# Nanobody mutations against Methanofollis acylphosphatase

The target is acylphosphatase from Methanofollis, possibly one domain of it: MTGVHRIEMGVNGRVQGVGYRSFVAGCAARTGVSGYVRNLPDGTVEIVAEGDAADLATFLDAVEAQDEPVISVEGITISLTEPTGEFTGFDARFGDRKEEIFKRSMLALDLMKEVLKTEENLLAEQKKTNKLLEEILKIRQQ

Starting nanobody, numbered sequentially: QVQLQESGGGLVQAGGSLRLSCAASGNDRPIRVMGWYRQAPGKEREFVAAITIDGITFYADSVKGRFTISRDNAKNTVYLQMNSLKPEDTAVYYCASANRKYWGQGTQVTVSS

Predicted complex (target, then binder):
Amino acid sequence: MTGVHRIEMGVNGRVQGVGYRSFVAGCAARTGVSGYVRNLPDGTVEIVAEGDAADLATFLDAVEAQDEPVISVEGITISLTEPTGEFTGFDARFGDRKEEIFKRSMLALDLMKEVLKTEENLLAEQKKTNKLLEEILKIRQQ
Amino acid sequence: QVQLQESGGGLVQAGGSLRLSCAASGNDRPIRVMGWYRQAPGKEREFVAAITIDGITFYADSVKGRFTISRDNAKNTVYLQMNSLKPEDTAVYYCASANRKYWGQGTQVTVSS
């Protein structure tokens, strides 16, 4: 097929349970590429896309998600492969709904742990400050 | 503020060669996909070539086999080697990020018959 290219991508980072598949589908809609996106069991995201060279180049740049606050792409692996012509649109493939909800819950717990650790550090600094103020007051009362 | 600066355009006879350069500055991290576009008088801007940070290249059918895109990530620079030039390659050539967010000001290439 003249002018049609195919890329296969592996994406790693904070890319599952954060809306990345829907983000990628948006990128595909804007560029007109066909293919699919899906989560893999190893925590990475697989993307297969077919389209002309210009659209694929734009799509590839966009799926890095640079301006997204929760999505964090840490790496992308890319292979050029022979186009198959098998796609008529772009499919965001979702797995077992219970498994998806569980993964989101585990991410929420991890983020909550980070917040709690930050609060513990702030309380430790406050305690340190209060102790210094107590020492200062003892000096002044003398 | 990312800035892209093209150079290397000019007038050349059909069958000749030119090498365009695009220097990027102001980017905090390497731009993943860089490319070249061109606009001939009275026509819409069209894709010419693109290259990823890993060296994967894409070409428009009209230039495949005659043009070669390359990049030097250490110099933050992308090149377009244009061989076997034809009068229909006459256009303003623009360097851009592949998401088309950043554009250079363009460099004129004129190929005389």
């Amino acid at each position: 097929m003249t002018g049609v290219h195919r890329i296969e991508m592996g994406v790693n980072g904070r890319v599952q349970g954060v809306g990345y598949r829907s983000f990628v589908a948006g990128c595909a809609a804007r560029t007109g590429v066909s293919g699919y996106v899906r989560n893999l069991p190893d925590g990475t995201v697989e993307i297969v896309a077919e389209g002309d060279a210009a659209d694929l180049a734009t799509f590839l740049d966009a799926v890095e998600a640079q301006d997204e606050p929760v999505i964090s792409v840490e790496g992308i692996t890319i292979s050029l492969t022979e186009p198959t012509g098998e796609f008529t649109g772009f499919d965001a493939r979702f797995g077992d709904r219970k498994e998806e909800i569980f993964k989101r819950s585990m991410l929420a717990l991890d983020l909550m742990k980070e917040v709690l650790k930050t609060e513990e550090n702030l309380l430790a600094e406050q305690k340190k400050t209060n102790k210094l103020l107590e020492e200062i007051l003892k000096i002044r009362q003398q | 503020q990312v800035q892209l600066q093209e150079s290397g355009g000019g007038l050349v006879q059909a069958g000749g060669s030119l090498r365009l350069s695009c220097a990027a500055s102001g980017n905090d991290r390497p731009i993943r996909v860089m490319g070249w576009y061109r606009q001939a008088p009275g026509k819409e801007r069209e894709f010419v070539a693109a290259i990823t940070i890993d060296g994967i290249t894409f070409y428009a059918d009209s230039v495949k086999g005659r043009f070669t895109i390359s990049r030097d990530n250490a110099k933050n620079t992308v090149y377009l080697q244009m061989n076997s030039l034809k009068p229909e390659d006459t256009a303003v050539y623009y360097c851009a990020s592949a998401n088309r967010k950043y554009w250079g000001q363009g460099t004129q290439v004129t190929v005389s018959s």

All structures and binding effects here are computed, not observed.

## Step 1: R32->L and F58->I

The binder's R32 (CDR1) forms a salt bridge with target E64 and lies against I76, while its F58 (CDR2) covers target I7, A53 and L80. Seemingly, the variant's predicted affinity is far below the starting design's. No reliable pose emerges. Losing a charge pair and an aromatic ring together may be too much.

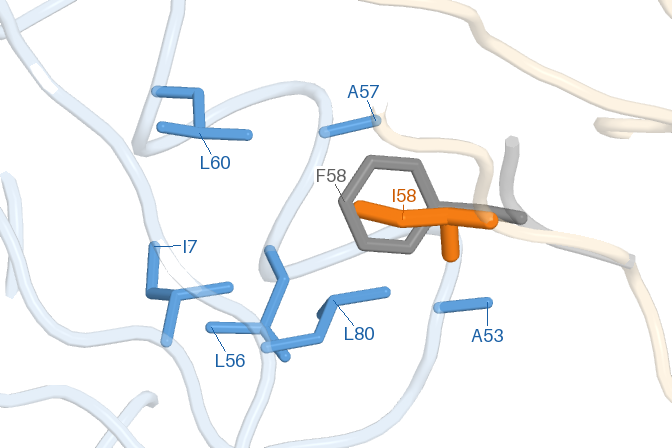
F58->I near target I7, A53 and L80, with the old side chain gray, the new one orange and target residues blue. Only one of the repeated predictions is pictured each time, with dashes for its possible hydrogen bonds; the text goes by what most predictions agree on, which may be fewer bonds.

## Step 2: N99->S

The binder's N99 (CDR3) rests on target D61, hydrogen-bonding through backbone and side chain. N99->S is predicted to improve binding greatly, and the variant becomes the incumbent. S99 keeps those contacts, and binder V33 gains a backbone hydrogen bond to D61. The shorter polar side chain may let both loops settle around this aspartate.

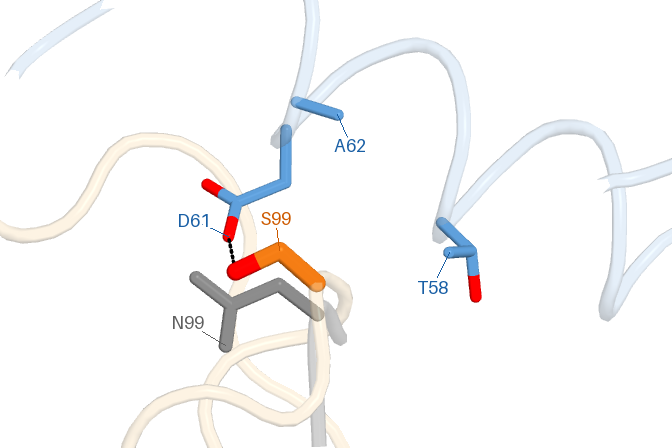
N99->S beside target T58, D61 and A62.

## Step 3: R29->S and R32->K

In CDR1, R29 grazes target Q66, and R32 contacts I76 and pairs with E64. With these mutations, the binder is expected to bind much less tightly than the incumbent. S29 has no stable contact, K32 only leans on E64, and binder V33 loses its bond to D61. A single lysine apparently cannot replace the two arginines.

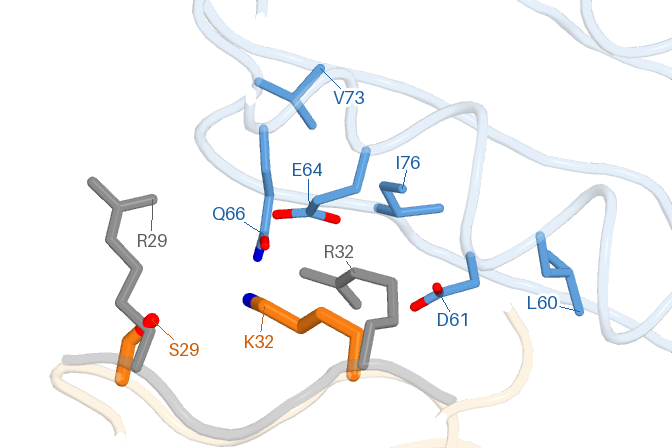
R29->S and R32->K near target E64, Q66 and I76.

## Step 4: R32->L and I56->V

R32 bridges to target E64 and touches I76; I56 (CDR2) sits on target I78 and L80. The variant is predicted to bind worse than the incumbent. V56 keeps both partners, and binder D54 gains a hydrogen bond to I78's backbone. However, L32 touches only E64, and the V33 bond to target D61 disappears. The CDR1 losses may outweigh the CDR2 gain.

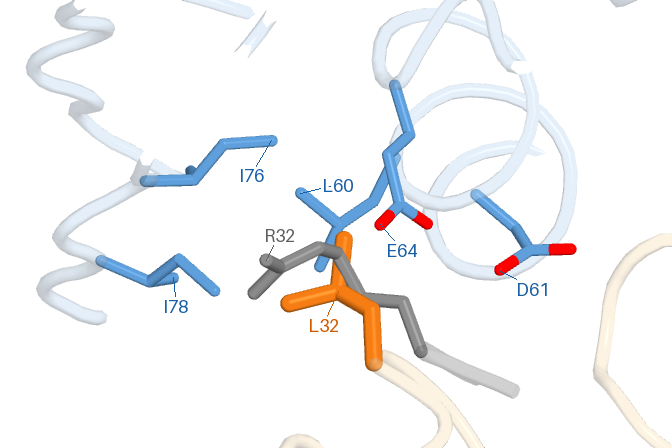
R32->L near target L60, E64 and I76.

## Step 5: R32->Y and A98->G

R32 engages target E64 and I76. A98 (CDR3) nestles against target A57 and D61, with a backbone hydrogen bond to T58. By the model's reckoning, the variant is a weaker binder than the incumbent. Y32 reaches both of arginine's partners without the salt bridge, and G98 keeps only the backbone bond. Either the missing charge or the missing methyl could be responsible.

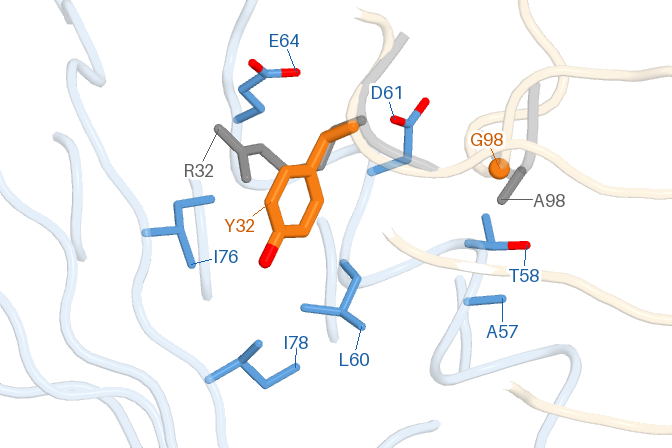
R32->Y and A98->G with target A57, T58, D61, E64 and I76.

## Step 6: T52->H and S99->N

T52 (CDR2) brushes target L60, and S99 hydrogen-bonds to target D61. Here the pair keeps predicted binding about steady, and the incumbent stays. H52 lies against L60 and I78 and hydrogen-bonds to E64, while N99 scarcely reaches D61. Since serine is favored in step 2, histidine may be offsetting the reversion.

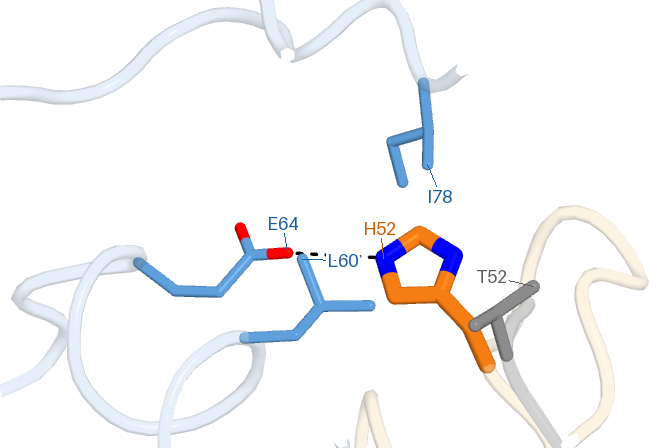
T52->H among target L60, E64 and I78.

## Step 7: R29->D and S97->Y

R29 lightly touches target Q66, as S97 (CDR3) does target D61. The variant's affinity appears far lower than the incumbent's in the model. Neither new residue holds a contact. Binder R32 also comes away from target I76, and binder V33 loses its backbone bond to target D61. Aspartate may be unwelcome near this acidic surface, or tyrosine may crowd the loops.

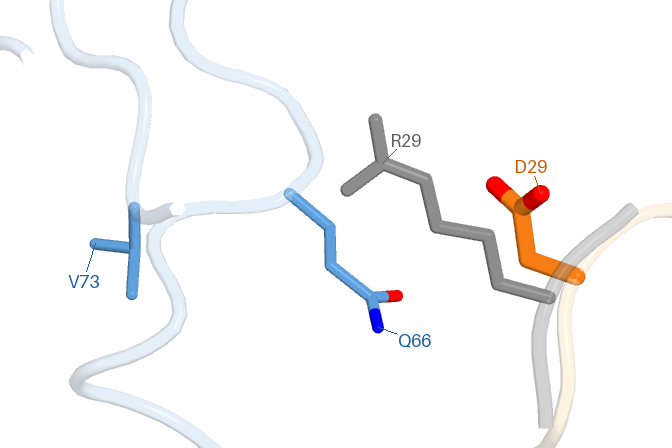
R29->D near target Q66 and V73.

## Step 8: R32->K and V33->N

R32 pairs with target E64. Its CDR1 neighbor V33 sits on the target helix at A57, L60 and D61, with a backbone bond to D61. These mutations are predicted to impair binding severely. The model finds no dependable pose. Asparagine plausibly suits the greasy A57/L60 patch poorly, though K32 also features in step 3's decline.

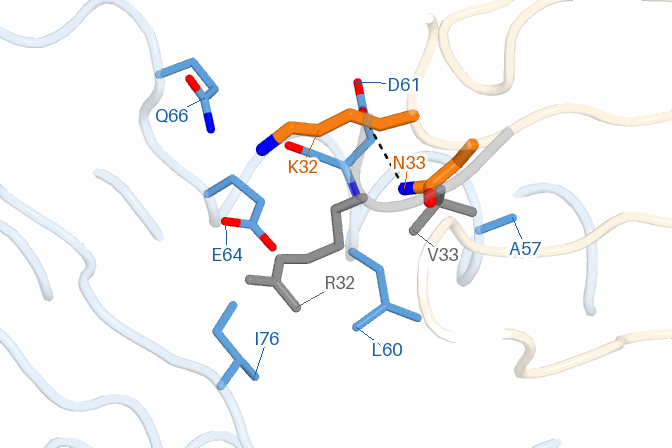
R32->K and V33->N with target A57, L60, D61 and E64.

## Step 9: A50->W

A50 (CDR2) just reaches target A57. With A50->W, the binder is expected to bind far less tightly than the incumbent. W50 contacts target A57 and L60 and hydrogen-bonds to A53's backbone, but binder R32, V33 and F58 each lose an interaction. The large ring probably wedges its neighbors away from the target.

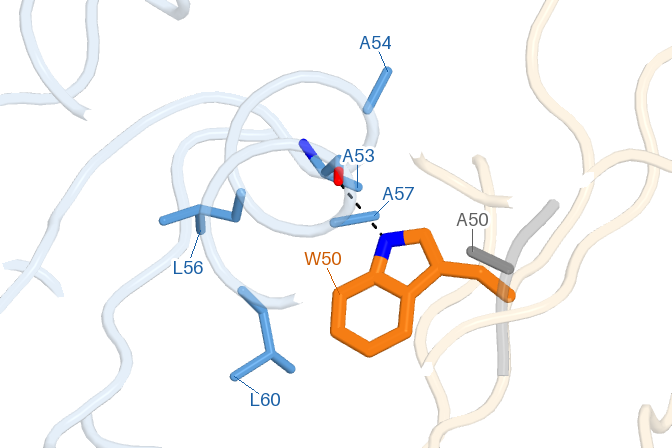
A50->W against target A53, A57 and L60.

## Step 10: I56->Y and A98->L

I56 covers target I78 and L80, while A98 fits against target A57 and D61 and bonds to T58. The variant is predicted to bind much worse than the incumbent. The pose shifts: Y56 hydrogen-bonds to I78's backbone but leaves L80, and L98 moves to D61 and Q66. Extra bulk at either site may displace the binder.

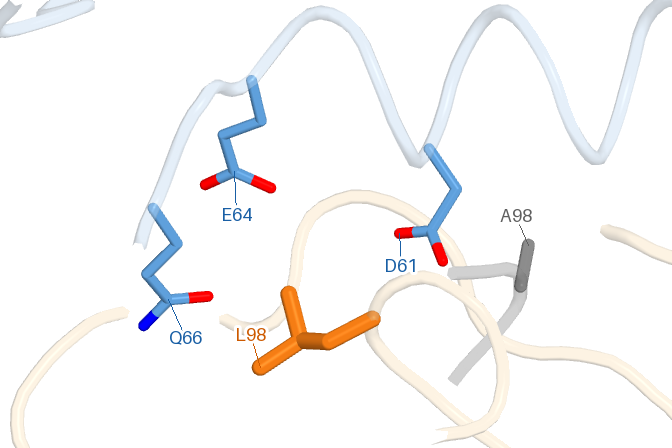
A98->L near target D61, E64 and Q66, with the old binder overlaid on the new pose.

## Step 11: I31->S and K101->I

I31 (CDR1) skims target D61, and K101 (CDR3) forms a salt bridge with target D67. The model rates the variant a far weaker binder than the incumbent. Neither replacement keeps a stable contact, and binder V33 loses its bond to D61. The lost charge pair is a likely cause, although S31 could contribute.

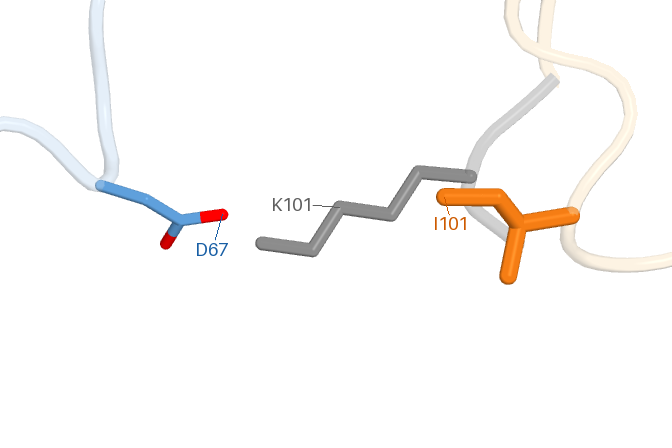
K101->I near target D67.

## Step 12: D28->S and R32->Y

D28 (CDR1) has no lasting target contact, while R32 touches target I76 and pairs with E64. Here the mutations raise predicted binding, giving a new incumbent. S28 stays off the target, Y32 spreads across L60, E64 and I76, and binder R29 takes over the E64 salt bridge. Removing the neighboring acid may free R29 for this role. Y32 fares worse alongside G98 in step 5, so context seems to matter.

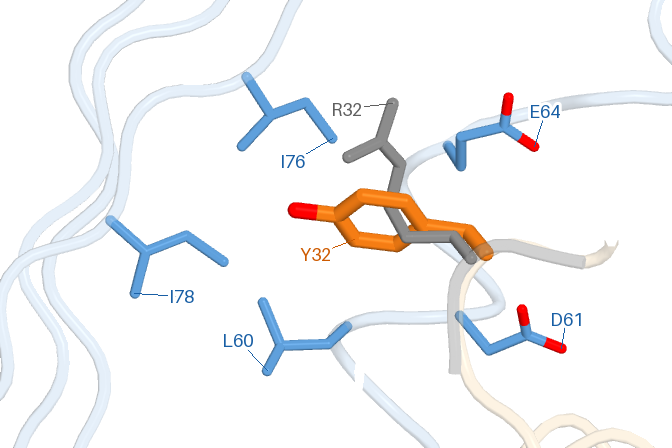
R32->Y over target L60, E64 and I76.

## Step 13: S99->G

S99 rests on target D61 and makes backbone and side-chain hydrogen bonds to it. Seemingly, the S99->G variant's predicted affinity is far lower than the incumbent's. G99 only grazes T58 and D61, and binder V33's bond to D61 also goes. Glycine lacks the hydroxyl and may loosen the loop.

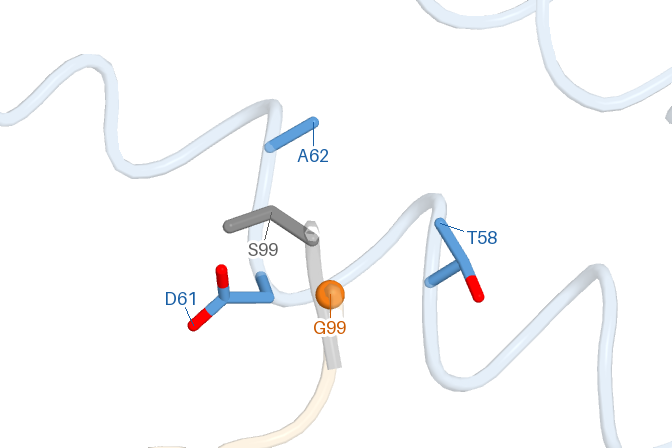
S99->G beside target T58, D61 and A62.

## Step 14: D54->E and R100->G

D54 (CDR2) makes glancing contact with target I76, as R100 (CDR3) does with target T58. The pair is predicted to improve binding, and the variant becomes the incumbent. E54 reaches target I78, while G100 has no stable contact. Binder F58 adds target L56, and A98 gains a backbone bond to target D61. Longer reach at 54 or a more pliable CDR3 could explain the gain.

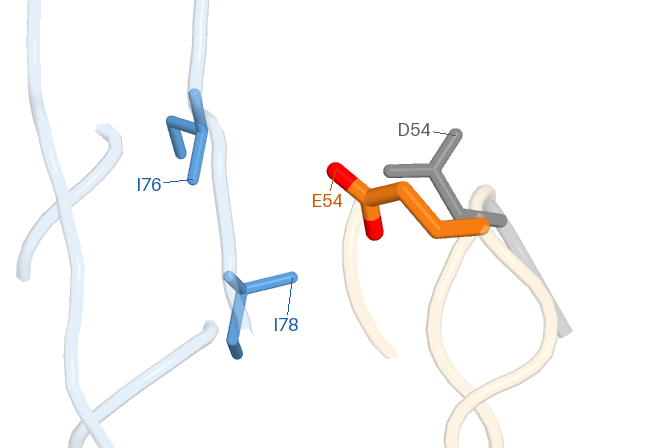
D54->E near target I76 and I78.

## Step 15: S99->F

S99 hydrogen-bonds to target D61 and also touches A62. With S99->F, the binder is expected to bind much less tightly than the incumbent. F99 contacts only T58, and binder V33 and E54 lose interactions. The ring cannot donate a hydrogen bond and is probably too large here.

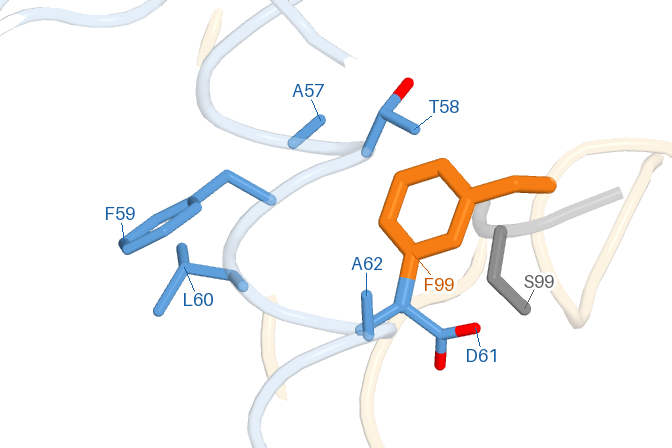
S99->F near target T58, D61 and A62.

## The best design

The step 14 design carries D28->S, R32->Y, D54->E, N99->S and R100->G. It has a confidently modelled interface and is predicted to bind far better than the starting nanobody.

Final sequence: QVQLQESGGGLVQAGGSLRLSCAASGNSRPIYVMGWYRQAPGKEREFVAAITIEGITFYADSVKGRFTISRDNAKNTVYLQMNSLKPEDTAVYYCASASGKYWGQGTQVTVSS

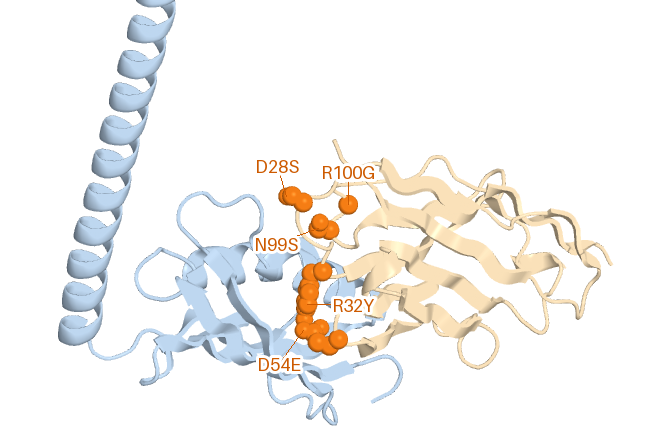
The final complex, with the target pale blue, the binder pale orange and mutated side chains as orange spheres.

## What the target wants

The predictions favor a close fit around target D61. Serine at binder position 99 does best among the residues tried, supported by backbone hydrogen bonds from V33 and A98.

They also favor nonpolar cover for the target's helix and strands. Binder V33 sits on A57 and L60, framework F47 on A53 and A54, I56 on I78 and L80, and F58 across I7, A53, L56, L60 and L80. At the acidic edge, binder R29 and K101 pair with target E64 and D67. Tyrosine suits position 32 in a design where R29 supplies that charge.

The clearest things to avoid are tryptophan at binder position 50 and glycine or phenylalanine at 99. Paired mutations also caution against changing A98's size, making position 33 polar, or removing the positive charges at 29 and 101. Added contacts seem to help little when they disturb the hydrogen bonds around target D61.